Researcher: The target is CesT, a Tir chaperone family protein from Burkholderiales, and the sequence may be one domain of it. Proteins of this family are best known as chaperones for type III secretion. The binder is an 86-residue minibinder.

Target: MGTQKFASVLKEFSQLVGFEEFDALAKGAKLKIDDYVVSFIPGAGDDEDNLRVYVDLGPLVGDAAEGLRTLMELNFMLSAAGRLVVCTHPTTHNVFLIFRYALDQNASGQALLDTTLRSISELGYEVQTLAA

Starting binder: DENMTIEQLIREIRRLIRMILETLEEMEENAGKENGVRPDPDDPDNSDDPEMGTYEVYAKSRLRYRLAALLARLARVTAALRRKLQ

Structure prediction before any mutation:
């Protein structure tokens, strides 16, 4: 199980952003960056060498059918990378971006921060404007 | 972008330029600001349990990534407009 690497990466991440309750982040505390809510979940079983980043991007704006079609098409294009899923939450119907971050020898809190912020900046804006 | 009309593309370019300028202004205003986290003032949840909380984050690099993404989209929309004008 990659629990020790998960904890160390999140501790480094917490220190970089100034979050003093780093155990809480590992247990599901949420970070709001702009209007996006981010949480980190450790992988389990066959996925234990990864952590998953859940980004709540909020509701689709505009026509739901057109927005969902666009999300499915975006998901098809993202499938080439194999690391990202765009979907809707079954209860809130909010759009989520879910990606895995490998907990390998190159993993760090800085790299996790950079990847998370890059993903939010590149995809969050695009998803929010798709239905407009 | 290929499904947008010329008028829609022009509006999107104008919108993107405005957002880029706003991002540059925010970068200038926050040039000396350190990374930080605070309890989300909009979260009605009890902040005494940190595991249940939502926390607002400022990270210095966020604005850099936002600017890069806006510039990339501006380039794509401009290219789409150029193709429709041919």
């Amino acid at each position: 199980m990659g629990t020790q690497k998960f904890a160390s990466v999140l501790k480094e991440f917490s220190q970089l952003v100034g979050f003093e309750e780093f155990d809480a982040l590992a247990k599901g505390a949420k970070l709001k960056i702009d209007d996006y809510v981010v949480s980190f979940i450790p992988g389990a079983g066959d996925d234990e060498d990864n952590l998953r980043v859940y980004v709540d991007l909020g509701p689709l704006v505009g026509d739901a059918a057109e927005g969902l079609r666009t999300l499915m098409e975006l998901n098809f294009m993202l499938s080439a990378a194999g690391r990202l899923v765009v979907c809707t939450h079954p209860t809130t119907h909010n759009v989520f971006l879910i990606f895995r971050y490998a907990l390998d020898q190159n993993a760090s809190g800085q790299a996790l921060l950079d990847t998370t912020l890059r993903s939010i900046s590149e995809l969050g804006y695009e998803v929010q404007t798709l239905a407009a | 972008d290929e499904n947008m009309t010329i008028e829609q593309l022009i509006r999107e370019i104008r919108r993107l330029i405005r957002m880029i300028l706003e991002t540059l202004e925010e970068m200038e205003e926050n040039a000396g600001k350190e990374n930080g986290v605070r309890p989300d003032p909009d979260d009605p949840d009890n902040s005494d349990d940190p595991e249940m909380g939502t926390y607002e984050v400022y990270a210095k690099s966020r604005l850099r990534y936002r600017l890069a993404a806006l510039l990339a989209r501006l380039a794509r929309v401009t290219a789409a407009l150029r193709r429709k004008l041919q």

Which part of the target does the binder sit on?

Modeller: It sits on a surface made of three pieces. One is the stretch around the target's Leu16 to Phe19, one is the strand from Lys30 to Ile33 with Asp34 just after it, and one is the helix from Leu113 to Thr129. The binder lays its strand 2 along the target strand, with Tyr55 and Val57 at the centre. Its helix 2, from Arg62 to Arg76, runs over the target helix, and helix 1 adds Glu12, Arg15, Leu16 and Met19 around the target's Tyr125.

Researcher: How firm is any of this?

Modeller: Nobody has measured binding here; the structures and the effects of each change all come from a structure prediction model.

Researcher: Round 1 is L16N/R62L/A69Y. Does it make the predicted association less stable?

Modeller: In the template, binder Leu16 packs on the target's Tyr125. Arg62 pairs with Asp34 and lies on Ile33 and Leu117, while Ala69 rests on Ser121 and Glu122. No, predicted stability is about the same, so the template stays. Asn16 hardly meets Tyr125 and Leu62 gives up Asp34, but Tyr69 reaches Tyr125 and hydrogen-bonds Glu126. Gains and losses may offset each other, though the round cannot separate them.

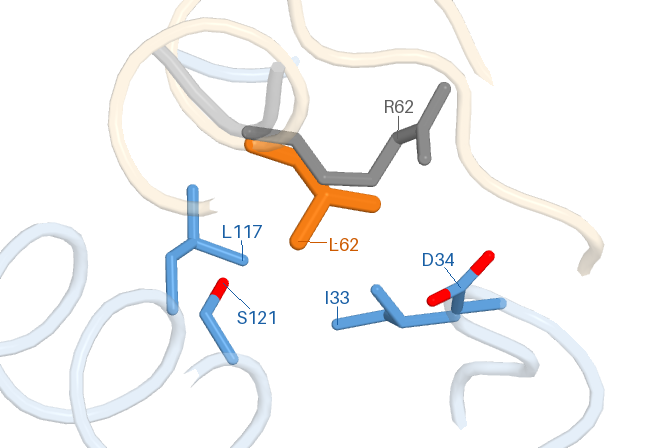
Close-up of R62L, with the old side chain gray, the new one orange, and the target's Ile33, Asp34, Leu117 and Ser121 blue. Each close-up shows one of several predicted models, with close polar atoms joined by dashes; some don't hold up in repeat predictions, and the text doesn't count them.

Researcher: Round 2 is a single substitution, V37A. True or false: it strengthens predicted binding?

Modeller: Binder Val37, in strand 1, packs on the target's Val17, Gly18 and Phe19. True, binding is predicted to improve, and V37A enters the template. Ala37 keeps only Phe19, and binder Arg73 also loses its salt bridge with Glu126. The contacts therefore don't explain the gain.

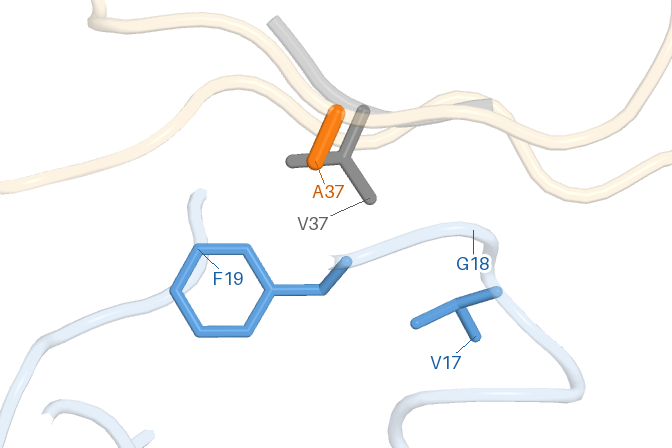
Close-up of V37A beside the target's Val17, Gly18 and Phe19.

Researcher: Round 3 is K60P, at the start of helix 2. How does it fare against the template?

Modeller: Lys60 has no steady contact with the target. The variant is predicted to fare much worse, and the template stays. The model no longer settles on a reliable placement, so there are no new contacts to read. The old ones offer no explanation either, since Lys60 had none to lose.

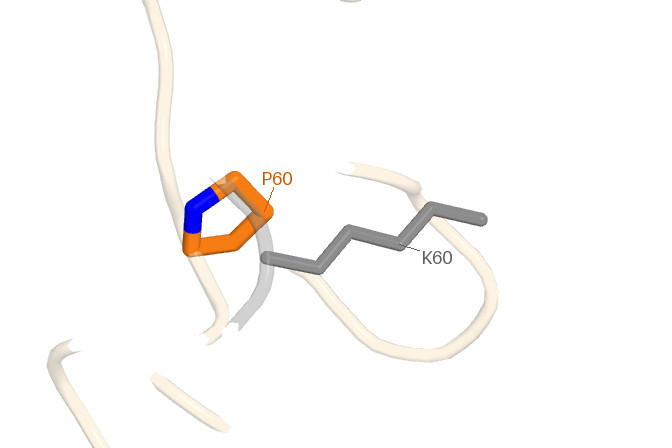
Close-up of K60P, where no target residue lies close enough to be drawn.

Researcher: Round 4 is S61T, one position along. Is the predicted association less stable with it?

Modeller: Binder Ser61 only grazes the target's Leu113 and Leu117. Yes, the association is predicted to become less stable, and the template is kept. Thr61 grazes Leu117 alone, and neighbouring Arg62 comes off Ile33. The slightly larger side chain may be a tighter fit here.

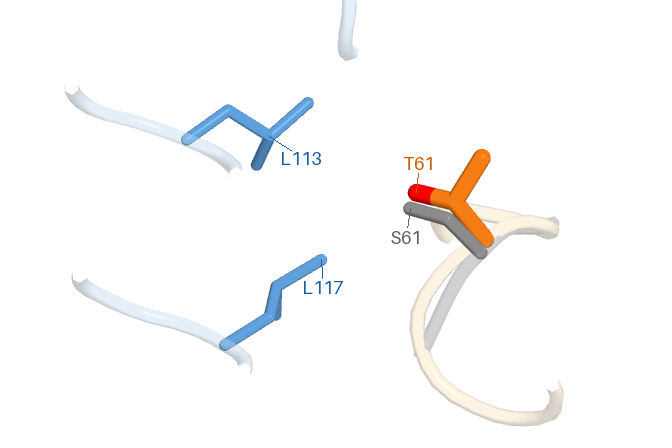
Close-up of S61T near the target's Leu113 and Leu117.

Researcher: Round 5 is A37Y/D40S/G53A. True or false: binding gets stronger in the model?

Modeller: Binder Ala37 packs on the target's Phe19, Asp40 forms a salt bridge with Lys32, and Gly53 pairs backbone to backbone with Lys30. False; binding is predicted to weaken, and the template stands. Tyr37 spreads over Gly18, Phe19, Glu20 and Glu21, and Ala53 keeps its pairing. However, Ser40 scarcely meets Lys32, and binder Gly36 loses its backbone pairing with Val17. Serine has no charge to offer Lys32, which may contribute, but the three changes are not separated.

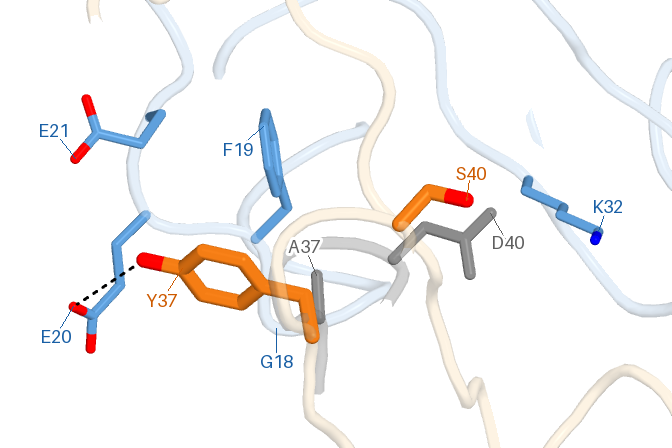
Close-up of A37Y and D40S with the target's Gly18, Phe19, Glu20, Glu21 and Lys32.

Researcher: Round 6 is R15M/G53F/Y65S. How does it compare with the template?

Modeller: Binder Arg15 hydrogen-bonds and packs on the target's Tyr125, and Gly53 pairs with Lys30 through its backbone. Tyr65 hydrogen-bonds Asp114 and covers Leu117 and Arg118. It is predicted to fare far worse, so nothing carries forward. No dependable complex emerges, and the new contacts are unknown. Serine is probably too small to replace Tyr65, but the blame cannot be assigned within the trio.

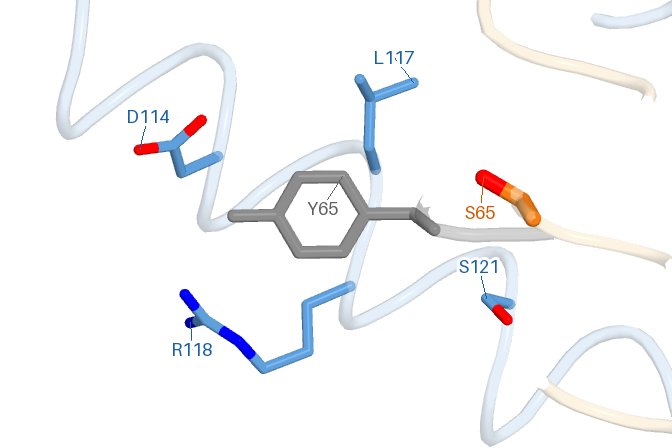
Close-up of Y65S with the target's Asp114, Leu117, Arg118 and Ser121.

Researcher: Round 7 is R15L/Y65S/R66H. Does this make the modelled association less stable?

Modeller: Arg15 and Tyr65 have the roles just described. Binder Arg66 forms a salt bridge with the target's Asp34, and its backbone hydrogen-bonds Ser121. Yes, the association is predicted to be much less stable, and the template is unchanged. Again the model cannot place the binder with any assurance. Leu15 lacks arginine's polar group and Ser65 lacks the ring, so either loss could matter.

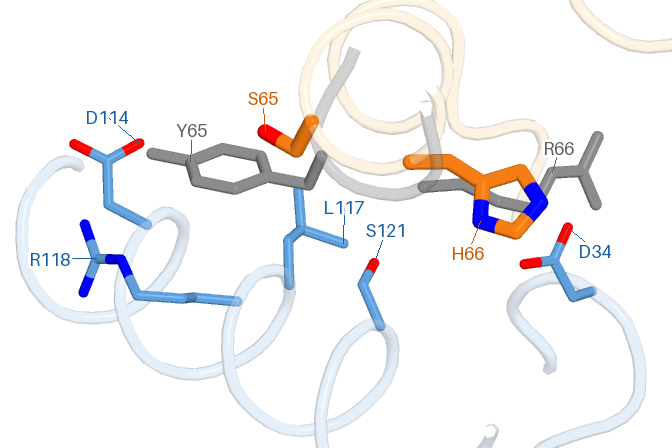
Close-up of Y65S and R66H, laid onto the earlier design's pose, with the target's Asp34, Asp114, Leu117, Arg118 and Ser121.

Researcher: Round 8 is N35M/D42E/Y55W/R73D. True or false: it strengthens predicted binding?

Modeller: The side chain of binder Asn35 hydrogen-bonds the backbone of the target's Leu16 and packs on Val17. Asp42 brushes Lys32. Tyr55 packs on Phe19 and Ala29 while its backbone pairs with Lys30 and Lys32, and Arg73 lies on Tyr125. False; binding is predicted to be far weaker, and the template remains. The interface can't be read with any trust. Asp73 would put a negative charge in the neighbourhood of Glu126, a plausible part of the problem.

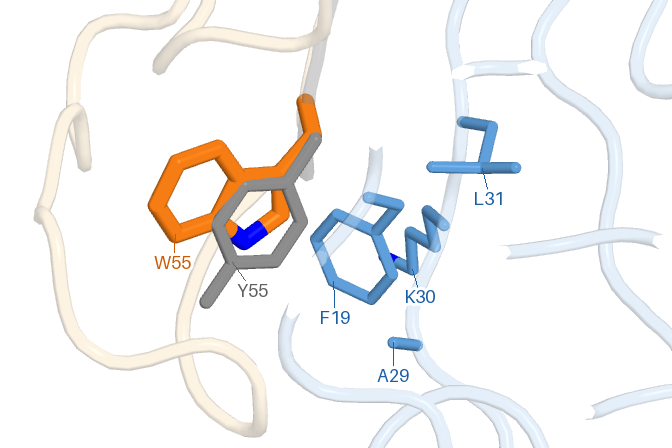
Close-up of Y55W with the target's Phe19, Ala29, Lys30 and Leu31.

Researcher: Round 9 is E29R/N35P/E51A/S61T. How does it fare?

Modeller: Binder Glu29 has no steady contact, and Asn35 and Ser61 are as before. Glu51 packs on the target's Ala24 and Lys27. The variant is predicted to fare worse, and the template stays. Pro35 keeps Val17 without the hydrogen bond. Ala51 keeps Lys27, and its backbone now pairs with Ala29. Arg73 regains Glu126. S61T is also predicted to hurt on its own, so it may contribute here; the others are untested singly.

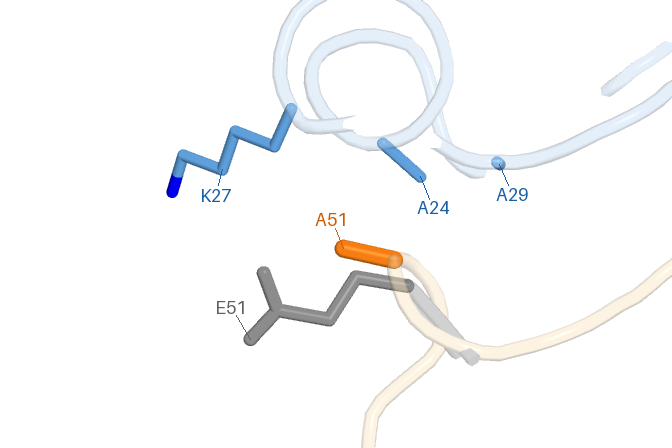
Close-up of E51A with the target's Ala24, Lys27 and Ala29.

Researcher: Round 10 is D40G/L70M/R73M/R76F. Is the association less stable in the predictions?

Modeller: Binder Asp40 pairs with the target's Lys32, Leu70 and Arg73 pack on Tyr125, and Arg76 forms a salt bridge with Glu126. Yes, it is predicted to be far less stable, and the template holds. The model finds no arrangement it can stand behind. The set removes charged partners for both Lys32 and Glu126, which probably counts against it.

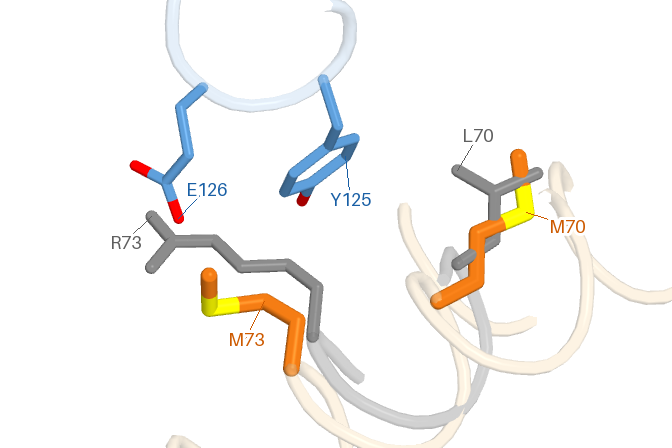
Close-up of R73M and L70M with the target's Tyr125 and Glu126.

Researcher: Round 11 is G36I/T54E/R62L/Y65S. True or false: binding is predicted to improve?

Modeller: Binder Gly36 pairs with the target's Val17 through its backbone, and Thr54 packs on Lys30. Arg62 holds Asp34, Ile33 and Leu117, and Tyr65 covers Asp114, Leu117 and Arg118. False; binding is predicted to be much weaker, with no change to the template. The binder's placement is too uncertain to list contacts. Losing the Tyr65 ring is a reasonable suspect, but only as one of four changes.

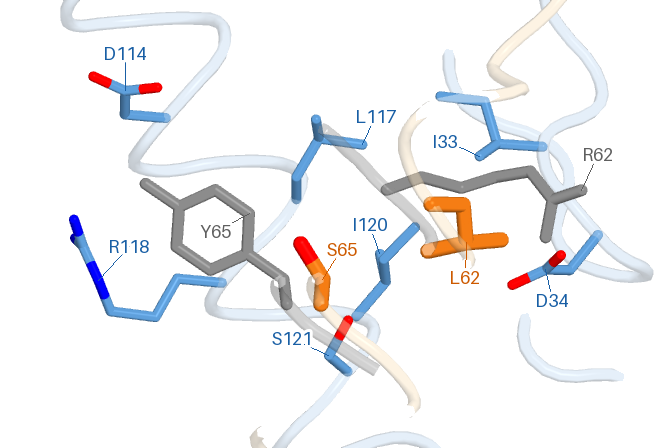
Close-up of R62L and Y65S, laid onto the earlier design's pose, with target residues including Ile33, Asp34, Asp114, Leu117 and Arg118.

Researcher: Round 12 is T54Q/Y55I/R66K. How does it compare with the template?

Modeller: Binder Thr54 packs on the target's Lys30, Tyr55 on Phe19 and Ala29, and Arg66 pairs with Asp34. It is predicted to fare far worse, and the template stays. Once more the predicted complex is unreliable. Lys66 would keep the positive charge, while Ile55 loses the aromatic ring that faces Phe19, so position 55 may matter more.

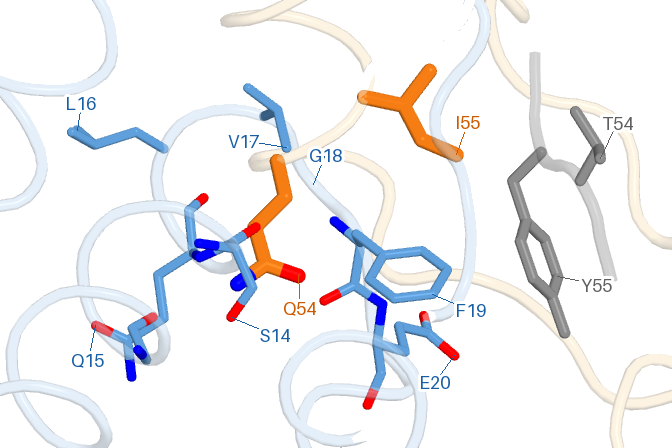
Close-up of Y55I and T54Q, laid onto the earlier design's pose, with target residues including Leu16, Val17, Gly18 and Phe19.

Researcher: Round 13 is E51A/G53R/A59V. Does it make the predicted association less stable?

Modeller: Binder Glu51 packs on the target's Ala24 and Lys27, Gly53 pairs with Lys30 through its backbone, and Ala59 just brushes Val17. No, the association is predicted to become more stable, and all three substitutions join the template. Ala51 keeps Lys27 and adds backbone pairing with Ala29, and Arg53 keeps the pairing with Lys30. Val59 now packs on Val17 and Leu113. The larger nonpolar side chain probably suits those nonpolar neighbours, though its share is not isolated.

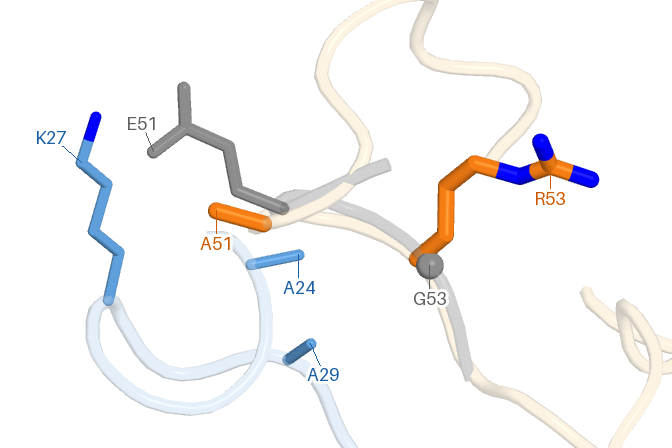
Close-up of E51A and G53R with the target's Ala24, Lys27 and Ala29.

Researcher: Round 14 is N35P/G36T/Y58N/R73Y. True or false: it strengthens predicted binding?

Modeller: Binder Asn35 holds the target's Leu16 backbone and Val17, and Gly36 pairs with Val17. Tyr58 barely reaches Val17, and Arg73 packs on Tyr125 with a salt bridge to Glu126. True, binding is predicted to improve, and all four enter the template. Pro35 packs on Leu16 and Val17, a nonpolar match that may help. Thr36 loses the backbone pairing, and Asn58 touches nothing steadily. Tyr73 keeps Tyr125, while Arg76 picks up Glu126.

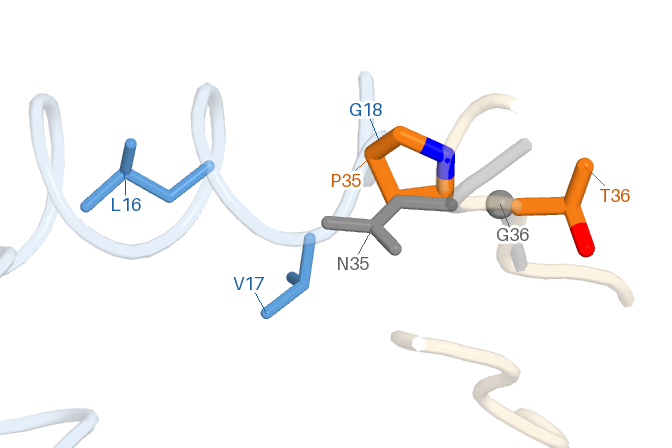
Close-up of N35P and G36T with the target's Leu16, Val17 and Gly18.

Researcher: Round 15 is D1S/K60P/Y73R, which returns arginine to position 73. How does it fare?

Modeller: Binder Asp1 and Lys60 have no steady contact, and Tyr73 packs on the target's Tyr125. The variant is predicted to fare better, and it becomes the template. Arg73 still packs on Tyr125, forms a salt bridge with Glu126, and its side chain hydrogen-bonds the backbones of Ser121 and Glu122. That charge pairing may help. K60P is predicted to be ruinous alone in the earlier template yet is tolerated here, and the contacts don't say why.

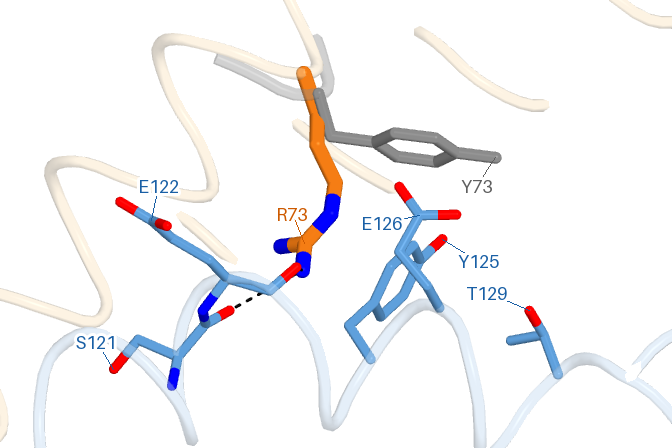
Close-up of Y73R with the target's Ser121, Glu122, Tyr125, Glu126 and Thr129.

Researcher: Round 16 is D42K alone. Is the predicted association less stable?

Modeller: Binder Asp42 only brushes the target's Lys32. No, stability is predicted to be about the same, and the template stays. Lys42 has no steady contact, and so slight a touch probably had little to lose.

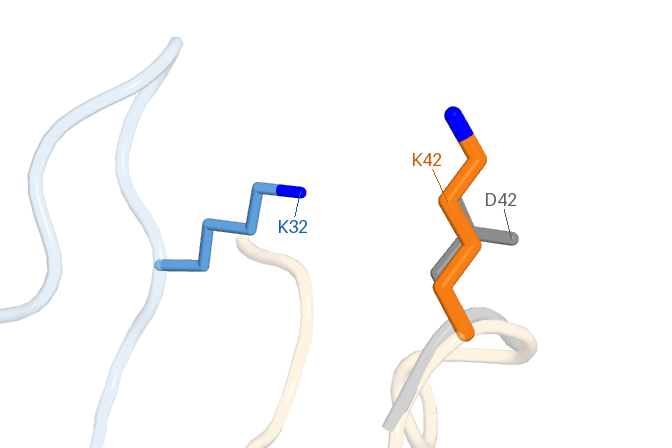
Close-up of D42K near the target's Lys32.

Researcher: Round 17 is Y55F/E56Q/R62H/A69L. True or false: binding gets stronger in the model?

Modeller: Binder Tyr55 packs on the target's Phe19 and Ala29, and Glu56 grazes Lys32. Arg62 pairs with Asp34 and packs on Leu117, and Ala69 rests on Ser121 and Glu122. False; binding is predicted to be far weaker, and the template stays. Phe55 keeps Phe19 and the backbone pairing but loses Ala29. Gln56 gains a hydrogen bond to the Lys32 backbone, and Leu69 shifts towards Tyr125. His62 loses the Asp34 salt bridge, and Arg15 and Met19 loosen from Tyr125. Those losses may outweigh the gains, with no single culprit shown.

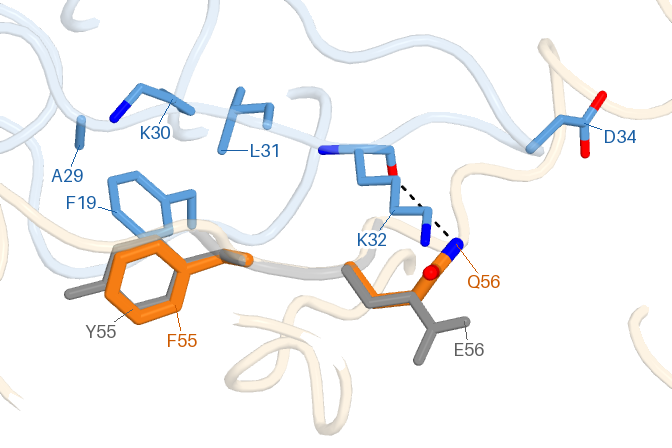
Close-up of Y55F and E56Q with the target's Phe19, Ala29, Lys30, Leu31, Lys32 and Asp34.

Researcher: Round 18 is P50T/R53H/R62E. How does it compare with the template?

Modeller: Binder Pro50 brushes the target's Ala24 and Ala29, Arg53 pairs with Lys30 through its backbone, and Arg62 holds Asp34 and Leu117. It is predicted to fare far worse, and the template stands. His53 keeps its pairing and Thr50 touches nothing steadily. Glu62 sits close to Asp34, and the Asp40 salt bridge with Lys32 disappears. Two negative charges side by side probably repel, though the other changes may add to the damage.

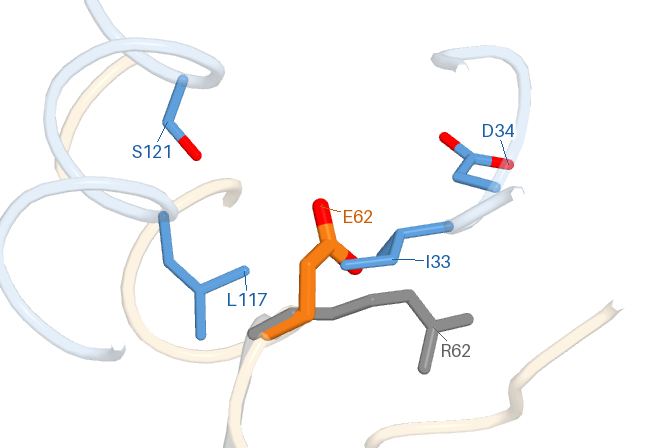
Close-up of R62E with the target's Ile33, Asp34, Leu117 and Ser121.

Researcher: Which design is the overall best?

Modeller: The template from round 15, which is predicted to bind far better than the start.

Final binder: SENMTIEQLIREIRRLIRMILETLEEMEENAGKEPTARPDPDDPDNSDDPAMRTYEVNVPSRLRYRLAALLARLARVTAALRRKLQ

It differs from the start by D1S, N35P, G36T, V37A, E51A, G53R, Y58N, A59V and K60P.

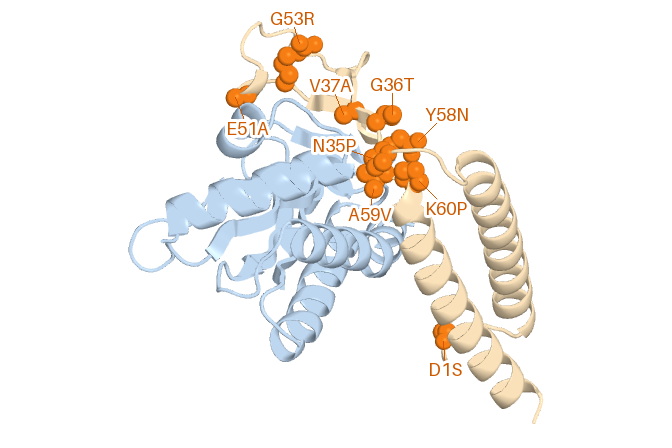
The whole final complex, target pale blue and binder pale orange, with the side chains that differ from the start as orange spheres.

Researcher: So what does this target want from a binder?

Modeller: The predictions favor positive side chains on binder helix 2 facing the target's acidic residues: Arg62 and Arg66 at Asp34, Arg73 and Arg76 at Glu126. The rule is not absolute, since R62L is tolerated in one combination and R73Y sits in an improved one. They also favor keeping an aromatic tyrosine at 65 over Leu117 and at 55 against Phe19, Arg15 at Tyr125, and an acid at 40 for Lys32. Every substitution at those four positions falls in a weakened group, though never alone.

Near Val17, small or nonpolar side chains do well: Ala37, which is supported on its own, and Pro35 and Val59, which are seen only in groups.

Researcher: And what should a designer avoid?

Modeller: The predictions weigh against threonine at 61, alone or in company, and against an acid at 62 beside Asp34. Binder Glu26 already lies near Asp34, so it is a spot worth testing. Position 42 looks free to vary, while proline at 60 depends on the surrounding design. All of this remains a forecast until binding is measured.